The target is the bacterial large ribosomal subunit protein uL24.

Target sequence: MIRKNDVVKVITGEERGKTGKVLSVDTAAGRVLVEGVNFIWKHLRRSQQHPHGARIQKEASLHLSNVRIVCQSCNKPTRAISKKLEDGDRARICKKCRQAVAPEV

Starting nanobody, numbered sequentially rather than by an antibody scheme: QVQLVESGGGMVQPGGSLRLSCAASGFIDVNFAMSWVRRAPGKGPEWVSSIYGPSAITLYADSVKGRFTISRDNAKNTLYLQMNSLKPEDTALYYCAKDRADYDPDAPDWGQGTQVTVSS

Here is the predicted structure of the unmutated complex.
Amino acid sequence: MIRKNDVVKVITGEERGKTGKVLSVDTAAGRVLVEGVNFIWKHLRRSQQHPHGARIQKEASLHLSNVRIVCQSCNKPTRAISKKLEDGDRARICKKCRQAVAPEV
Amino acid sequence: QVQLVESGGGMVQPGGSLRLSCAASGFIDVNFAMSWVRRAPGKGPEWVSSIYGPSAITLYADSVKGRFTISRDNAKNTLYLQMNSLKPEDTALYYCAKDRADYDPDAPDWGQGTQVTVSS
Repeated sequence: MIRKNDVVKVITGEERGKTGKVLSVDTAAGRVLVEGVNFIWKHLRRSQQHPHGARIQKEASLHLSNVRIVCQSCNKPTRAISKKLEDGDRARICKKCRQAVAPEV
Repeated sequence: QVQLVESGGGMVQPGGSLRLSCAASGFIDVNFAMSWVRRAPGKGPEWVSSIYGPSAITLYADSVKGRFTISRDNAKNTLYLQMNSLKPEDTALYYCAKDRADYDPDAPDWGQGTQVTVSS
């Protein structure tokens, strides 16, 4: 249910309470990358862009069970129900306020 | 413990504008949401707007969408709310808060508030 560009809140673990935009979702692995959350250090090998190598911070994935979508209508971490609309499109509806949870991509 | 101080409130006529400020006494981690919440006379707290994450993603309550703009200046540890096209219904005590859609009584970062009054 979580999609790229959703806003999510981390609900467990050391990153609990942090929020950010979803950068990518790996549905096969059940994992998500969230902007600004769960940083690790990566060592970059020498290359033309980094002739001496480099050490950078980059987001590592989180399990989808550790995050919750933040509803745009009520601003609460929530679960969403997929609902088929009259025109055949699907909407994600907040279980708490019954409005759409996020803007379209 | 971060203290939050709201300012910029006042009296304006309908259709007027105000800009609220929320100055923090300490570091604000952009990975936690910052919010504006208001209390009208005789009512409980109403969420107004939040700003999330490093990309500064903004959300607004339907009642203020298109009229209010939340922003922040991380170098000054300051959160702002630009309020345009004000209506009498916007009359309330406005306060800023760290972290949330829902008020968490265990999150003591509430400011003192700034009064906004919109009347003819």

All structures here, and all judgments of how a change affects binding, are computed rather than measured.

## Candidate 1: I57W + D102E

On a quick computational pass, I57W + D102E seems to hurt binding. The changes put a bulky indole in the binder's CDR2 and lengthen an acidic side chain in CDR3. Neither the starting nanobody nor this candidate can be placed reliably on the target, so contacts cannot explain the result. The starting design remains the current lead.

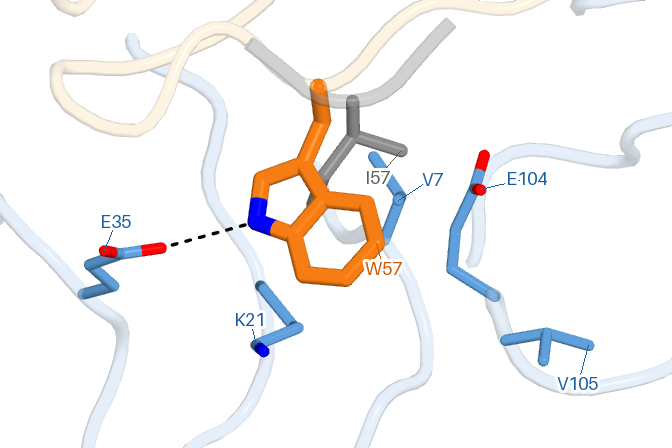
I57W near target Val7, Lys21, Glu35 and Glu104, with the old side chain gray, the new one orange and target residues blue. Each close-up shows one of several predicted models, with close polar atoms joined by dashes; some don't hold up in repeat predictions, and the text doesn't count them.

## Candidate 2: S50N + I57A

Modeling suggests that, with S50N + I57A, the binder loses affinity. Both changes lie in CDR2, where a hydroxyl gives way to a larger amide and a branched hydrocarbon shrinks to a methyl group. Again there is no dependable binding geometry to interpret, and the pair is dropped.

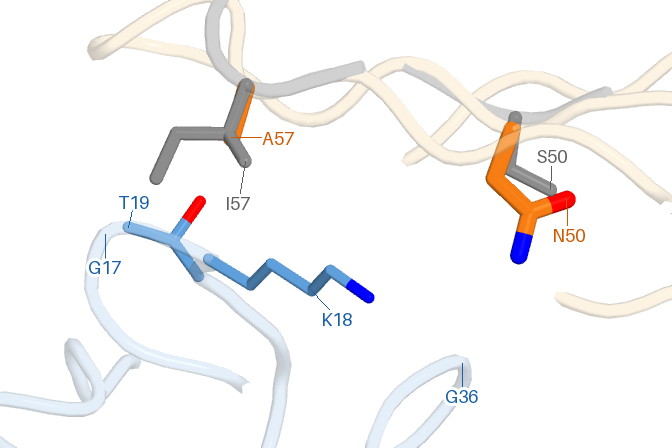
S50N + I57A, with the old binder laid onto the new pose, beside target Gly17, Lys18, Thr19 and Gly36.

## Candidate 3: L59Y

If L59Y is introduced, binding is predicted to improve greatly. A well-defined complex now emerges, with the new CDR2 tyrosine resting against target Val7, Val70, Cys71 and Gln72. Its broad ring probably covers this partly nonpolar surface better than leucine can, while its hydroxyl suits a polar edge. This candidate becomes the current lead.

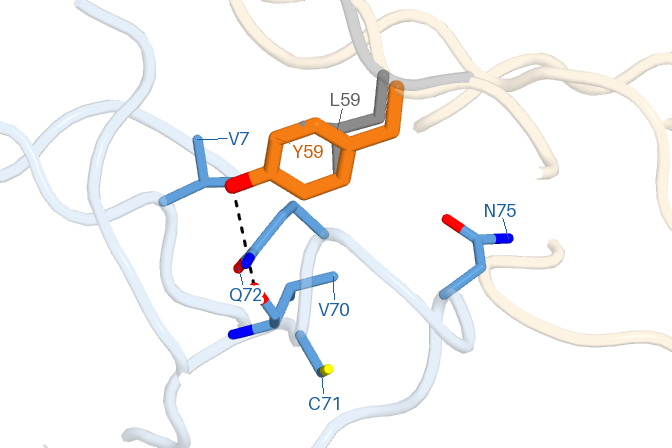
L59Y among target Val7, Val70, Cys71, Gln72 and Asn75.

## Candidate 4: R100E

For R100E, the predicted effect on binding is about neutral. In CDR3, Arg100 only grazes target Asn75, whereas glutamate lies against Asn75 and Lys9 and forms a salt bridge with the lysine. Binder Ile57 also gains contact with target Glu104. The new ion pair may only repay the cost of stripping water from its charges. The current lead keeps Arg100.

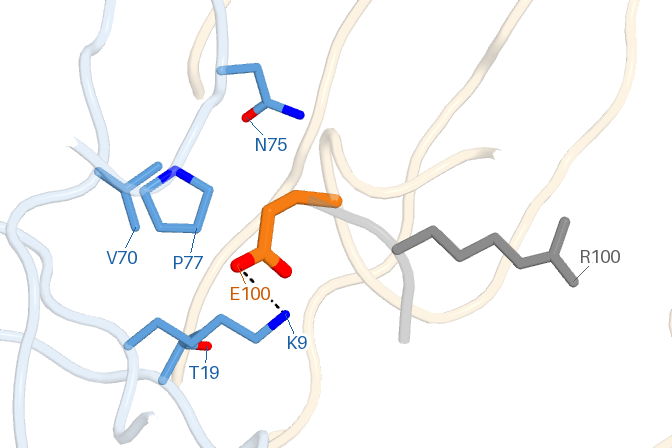
R100E with target Lys9, Thr19, Val70, Asn75 and Pro77.

## Candidate 5: N31Y + A101D

A quick look by modeling suggests that N31Y + A101D hurts binding. In CDR1, tyrosine keeps the contact with target Lys18 and the backbone-to-backbone hydrogen bond with Thr19. It loses a further bond to Thr19, and merely rests against target Gly36, whose backbone Asn31 hydrogen-bonds. In CDR3, Asp101 retains alanine's contact with target Pro77 and adds a salt bridge to Lys9. The lost bonds may outweigh that gain, but neither change is tested alone. Both are discarded.

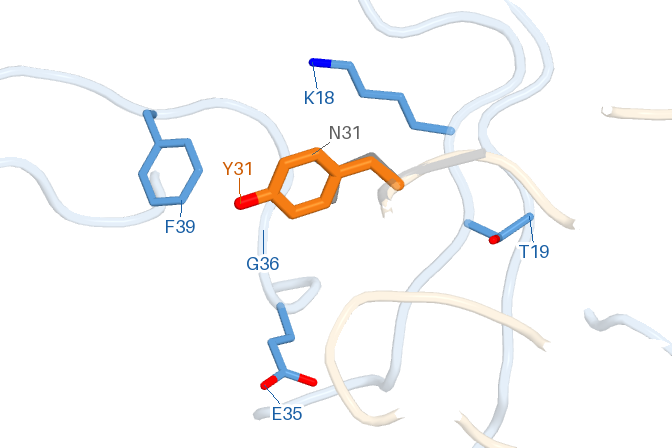
N31Y beside target Lys18, Thr19, Glu35, Gly36 and Phe39.

## Candidate 6: Y52L + Y103D

Modeling indicates that the binder gains affinity upon Y52L + Y103D. In CDR2, leucine preserves tyrosine's packing against target Val7, Thr19 and Val70, giving up a hydrogen bond to Asn75. In CDR3, where Tyr103 has no lasting partner, aspartate forms a salt bridge with target Arg16. Binder Asn31 loses a backbone hydrogen bond to target Thr19, though their backbone-to-backbone bond survives. The salt bridge is a plausible source of the gain, but the pair does not isolate it. Both changes enter the current lead.

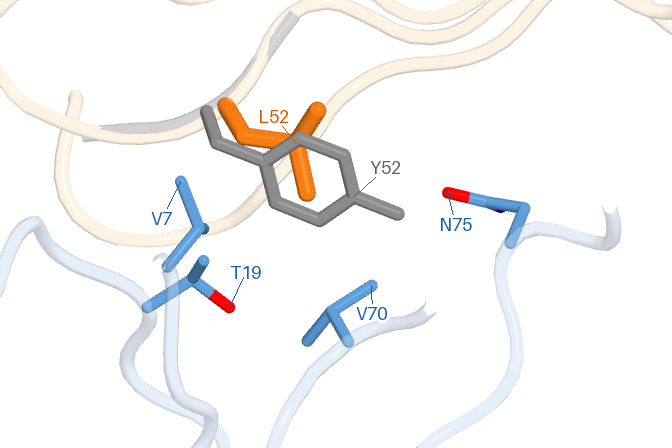
Y52L against target Val7, Thr19, Val70 and Asn75.

## Candidate 7: N31T + P108Q

If N31T + P108Q is introduced, binding is expected to improve. Like asparagine, Thr31 touches target Lys18 and pairs its backbone with that of Thr19, but it packs against Gly36 in place of hydrogen-bonding to it. Position 108 in CDR3 has no persistent target contact with either side chain. The contacts leave the gain unexplained; a snugger fit or altered loop behavior could contribute. Both changes are carried forward.

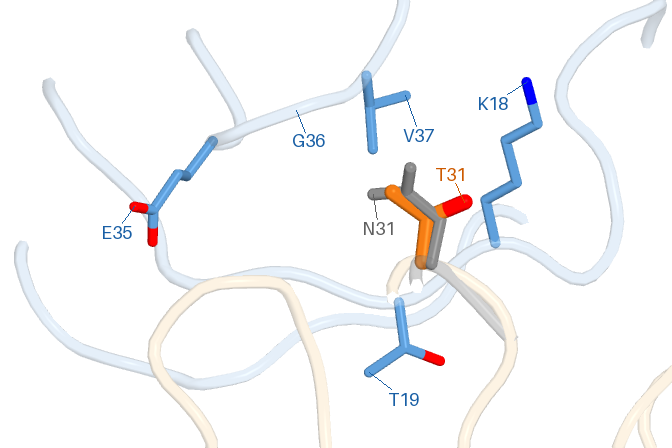
N31T beside target Lys18, Thr19, Glu35, Gly36 and Val37.

## Candidate 8: T31K

Against this target, T31K is computed to be strongly unfavorable. Binder Thr31 fits against target Lys18 and Gly36 while bonding to the Thr19 backbone; with lysine, the nanobody has no reliable placement. A long cationic side chain may be repelled by Lys18 or crowd the closely paired backbones. Thr31 stays.

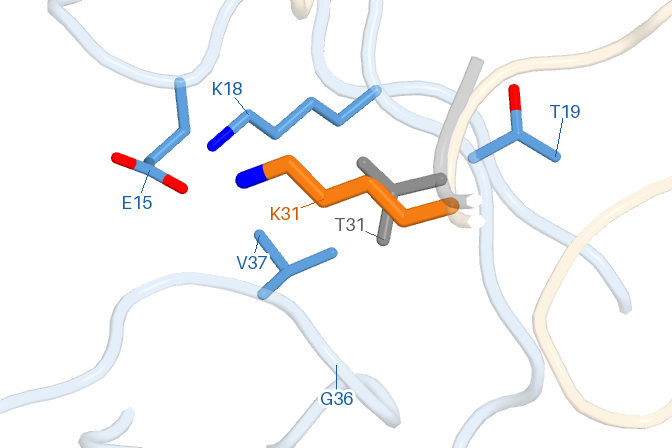
T31K laid onto the earlier design's pose, near target Glu15, Lys18, Thr19 and Gly36.

## Candidate 9: I57E

At a first computational look, I57E seems to hurt binding badly. In the current lead, Ile57 of CDR2 nestles against target Val7, Lys21 and Glu104, while the glutamate variant yields no trustworthy complex. Although Lys21 could offer a countercharge, a carboxylate probably suits neither the nonpolar valine nor the acidic Glu104. Isoleucine is retained.

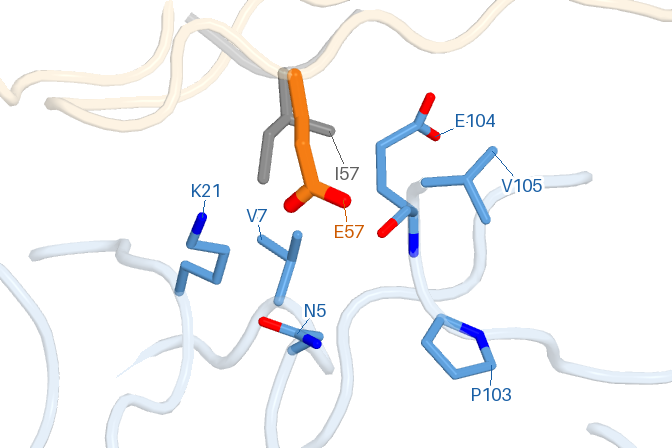
I57E laid onto the earlier design's pose, near target Asn5, Val7, Lys21 and Glu104.

## Candidate 10: Y59L + D103R

Modeling suggests that the binder loses much of its affinity with Y59L + D103R. In the current lead, Tyr59 covers target Val7, Val70, Cys71 and Gln72 and hydrogen-bonds to the Val70 backbone; leucine reaches only Gln72 and Asn75. Arg103 merely brushes target Arg16, putting like charges where there was a salt bridge.

Binder Trp47 and Leu52 also lose contact with target Ser73 and Val70 respectively, although the backbone of binder Asp102 gains a hydrogen bond to Arg16. Poorer packing and charge repulsion may both contribute, and neither change is kept.

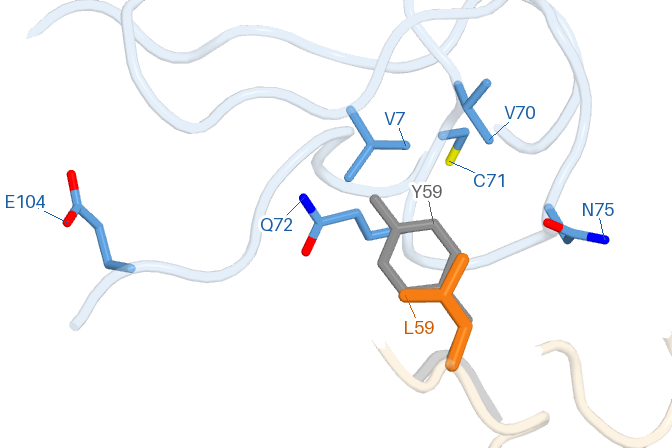
Y59L among target Val7, Val70, Cys71, Gln72 and Asn75.

## Candidate 11: P105E

If P105E is introduced, binding is predicted to weaken. The backbone of Pro105 in CDR3 hydrogen-bonds to target Lys9, whereas glutamate finds no steady partner. The salt bridge from binder Asp103 to target Arg16 disappears too, as does the contact of binder Ile57 with target Lys21. Proline restricts backbone rotation, so it may hold the loop in a shape that presents its neighbors to the target. Pro105 stays.

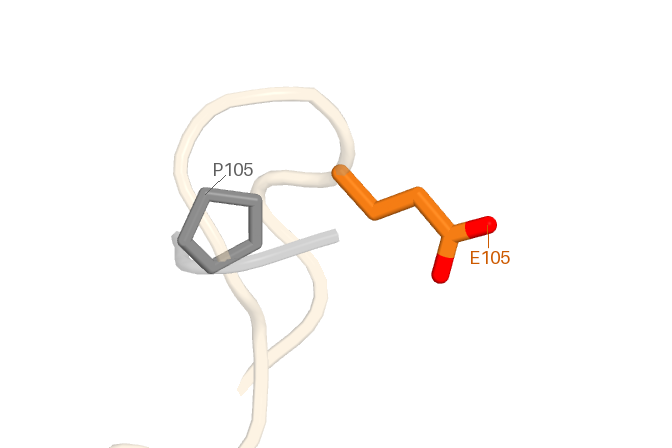
P105E, with the old binder laid onto the new pose and no target residue close enough to be drawn.

## Candidate 12: A101S

For A101S, the computed verdict is essentially no effect. Alanine and serine at this CDR3 position both just skim target Arg16, so the added hydroxyl appears to have little to do. Binder Leu52 loses its contact with target Val70 at no evident cost. The current lead is unchanged.

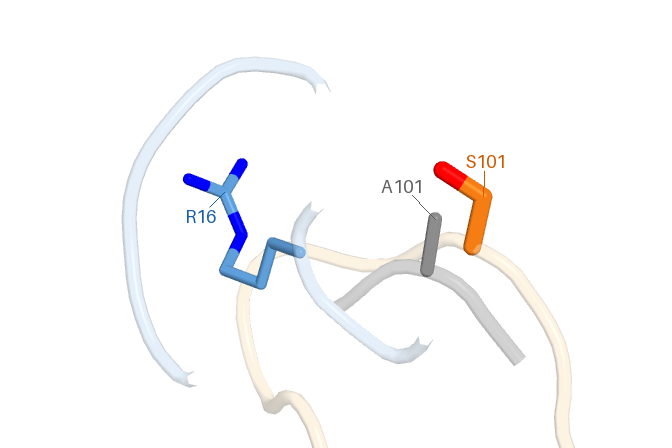
A101S beside target Arg16.

## Candidate 13: D103E + D106E

A quick pass through the model suggests that D103E + D106E hurts binding. Both CDR3 changes preserve charge and add a methylene group. Yet position 103 loses its salt bridge with target Arg16, and position 106 its glancing contact with target Pro77. Binder Pro105 no longer bonds to target Lys9, while binder Ala101 settles against Arg16. Side-chain length seems to matter in this loop, though either change could be responsible. Both aspartates are retained.

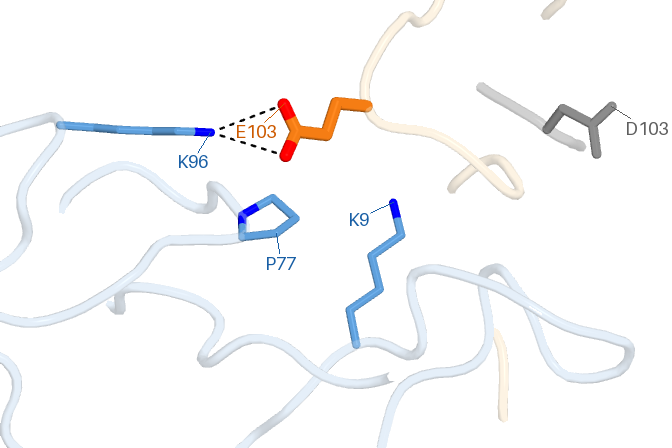
D103E, with the old binder laid onto the new pose, near target Lys9, Pro77 and Lys96.

## Candidate 14: D103I

Modeling points to a large loss of affinity upon D103I. Isoleucine cannot reproduce the salt bridge from binder Asp103 to target Arg16, and the arrangement of the complex becomes uncertain. Because this change is made alone, it gives the clearest evidence that aspartate matters here, probably through that charge pairing. Asp103 stays.

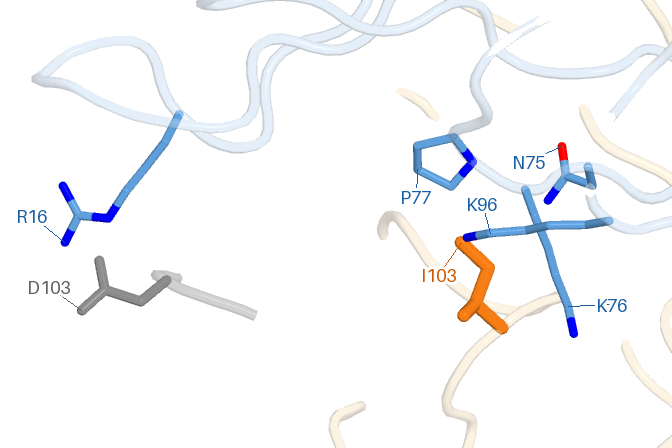
D103I laid onto the earlier design's pose, near target Arg16, Lys76, Pro77 and Lys96.

## Candidate 15: F32Y + D99I

If F32Y + D99I is introduced, binding is expected to weaken sharply. In the current lead, Phe32 of CDR1 lies against target Gly17 and Lys18, and Asp99 of CDR3 forms a salt bridge with target Lys9. The candidate has no convincing binding mode. Removing the lysine's countercharge is a likely cause, but the added hydroxyl at position 32 may also fit poorly. The pair is set aside.

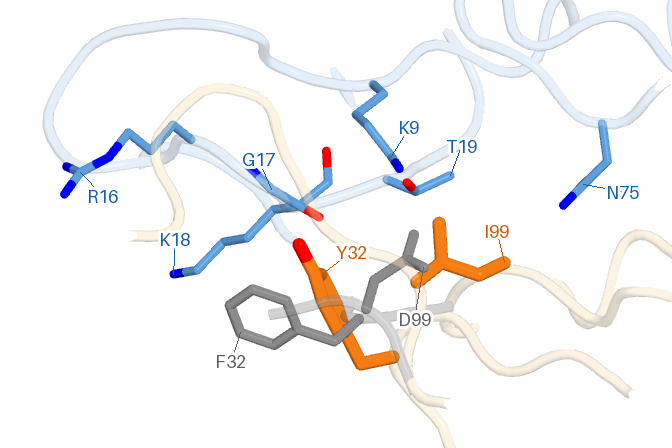
F32Y + D99I laid onto the earlier design's pose, near target Lys9, Arg16, Gly17 and Lys18.

## Candidate 16: S50N + G53Y

The prediction for S50N + G53Y is strongly unfavorable. In CDR2, Ser50 hydrogen-bonds to target Asn75, and Gly53 lightly touches target Thr19 and Gly20. With both enlarged, the model cannot settle on a complex. Crowding at either site, or the loss of glycine's backbone freedom, could account for this. Neither change is adopted.

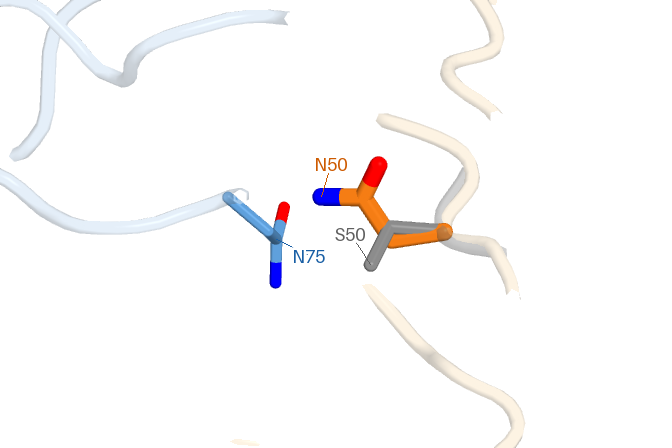
S50N laid onto the earlier design's pose, beside target Asn75.

## Candidate 17: S50R + D102S

On a quick computational check, S50R + D102S seems to hurt binding severely. Arginine replaces the small CDR2 serine that bonds to target Asn75, while serine replaces a CDR3 aspartate in only marginal contact with target Arg16. No reliable complex results. Excess bulk at position 50 would also fit the candidates carrying asparagine there, although that position is never changed alone. The current lead stands.

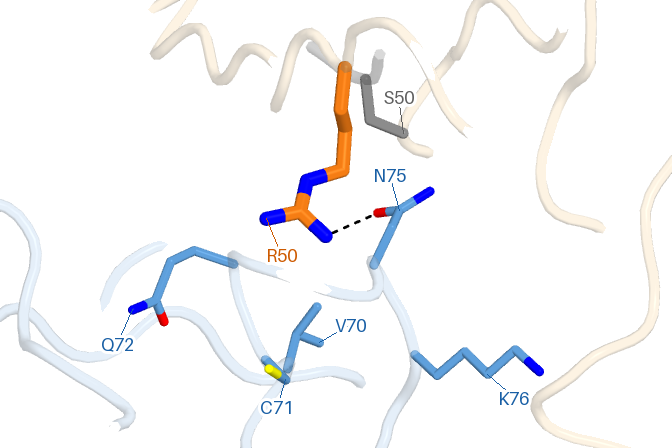
S50R with target Val70, Cys71, Gln72, Asn75 and Lys76.

## The resulting design

The best design overall is candidate 7, which carries N31T + Y52L + L59Y + Y103D + P108Q. It is predicted to bind far better than the starting nanobody, through a confidently modeled interface.

Final sequence: QVQLVESGGGMVQPGGSLRLSCAASGFIDVTFAMSWVRRAPGKGPEWVSSILGPSAITYYADSVKGRFTISRDNAKNTLYLQMNSLKPEDTALYYCAKDRADDDPDAQDWGQGTQVTVSS

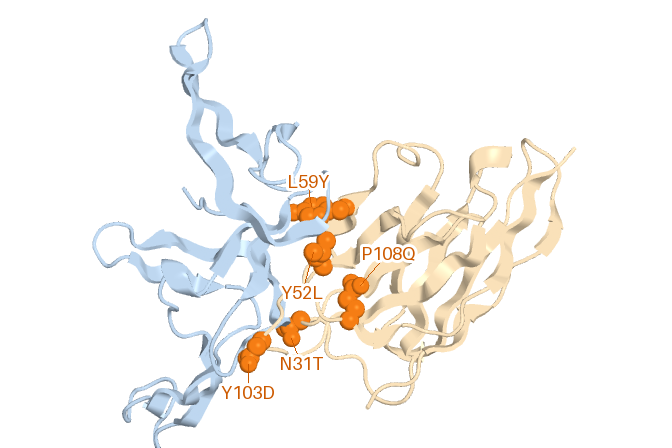
The whole final complex, with the target pale blue, the binder pale orange and the side chains that differ from the start as orange spheres.

## What the target asks of a binder

The predictions favor a largely nonpolar CDR2 surface over target Val7 and Val70. Binder Tyr59 is its best-supported element, supplying both an aromatic ring and a hydrogen bond to the target backbone, with aliphatic Leu52 and Ile57 alongside. Around this patch, framework Trp47 lies across target Ser73, Cys74 and Asn75, and the binder's small, polar Ser50 bonds to Asn75. Binder Pro54 and Ser55 meet target Glu35 through packing and a hydrogen bond respectively.

In CDR3, they favor short acidic side chains facing the target's basic residues: Asp103 for Arg16 and Asp99 for Lys9, with Pro105 bonding to Lys9 and probably shaping the loop. In CDR1, they favor a compact, neutral residue such as Thr31, whose backbone pairs with target Thr19, next to Phe32 against target Gly17 and Lys18.

The predictions argue against lysine at binder position 31, glutamate at 57 or 105, leucine at 59 and replacement of Asp103. Less directly, from paired changes, they discourage extra bulk at 31, 50 and 53 and the loss of Asp99. Additional salt bridges to target Lys9 come with no predicted gain in the candidates that form them, so the placement of a charge appears to matter more than simply adding one.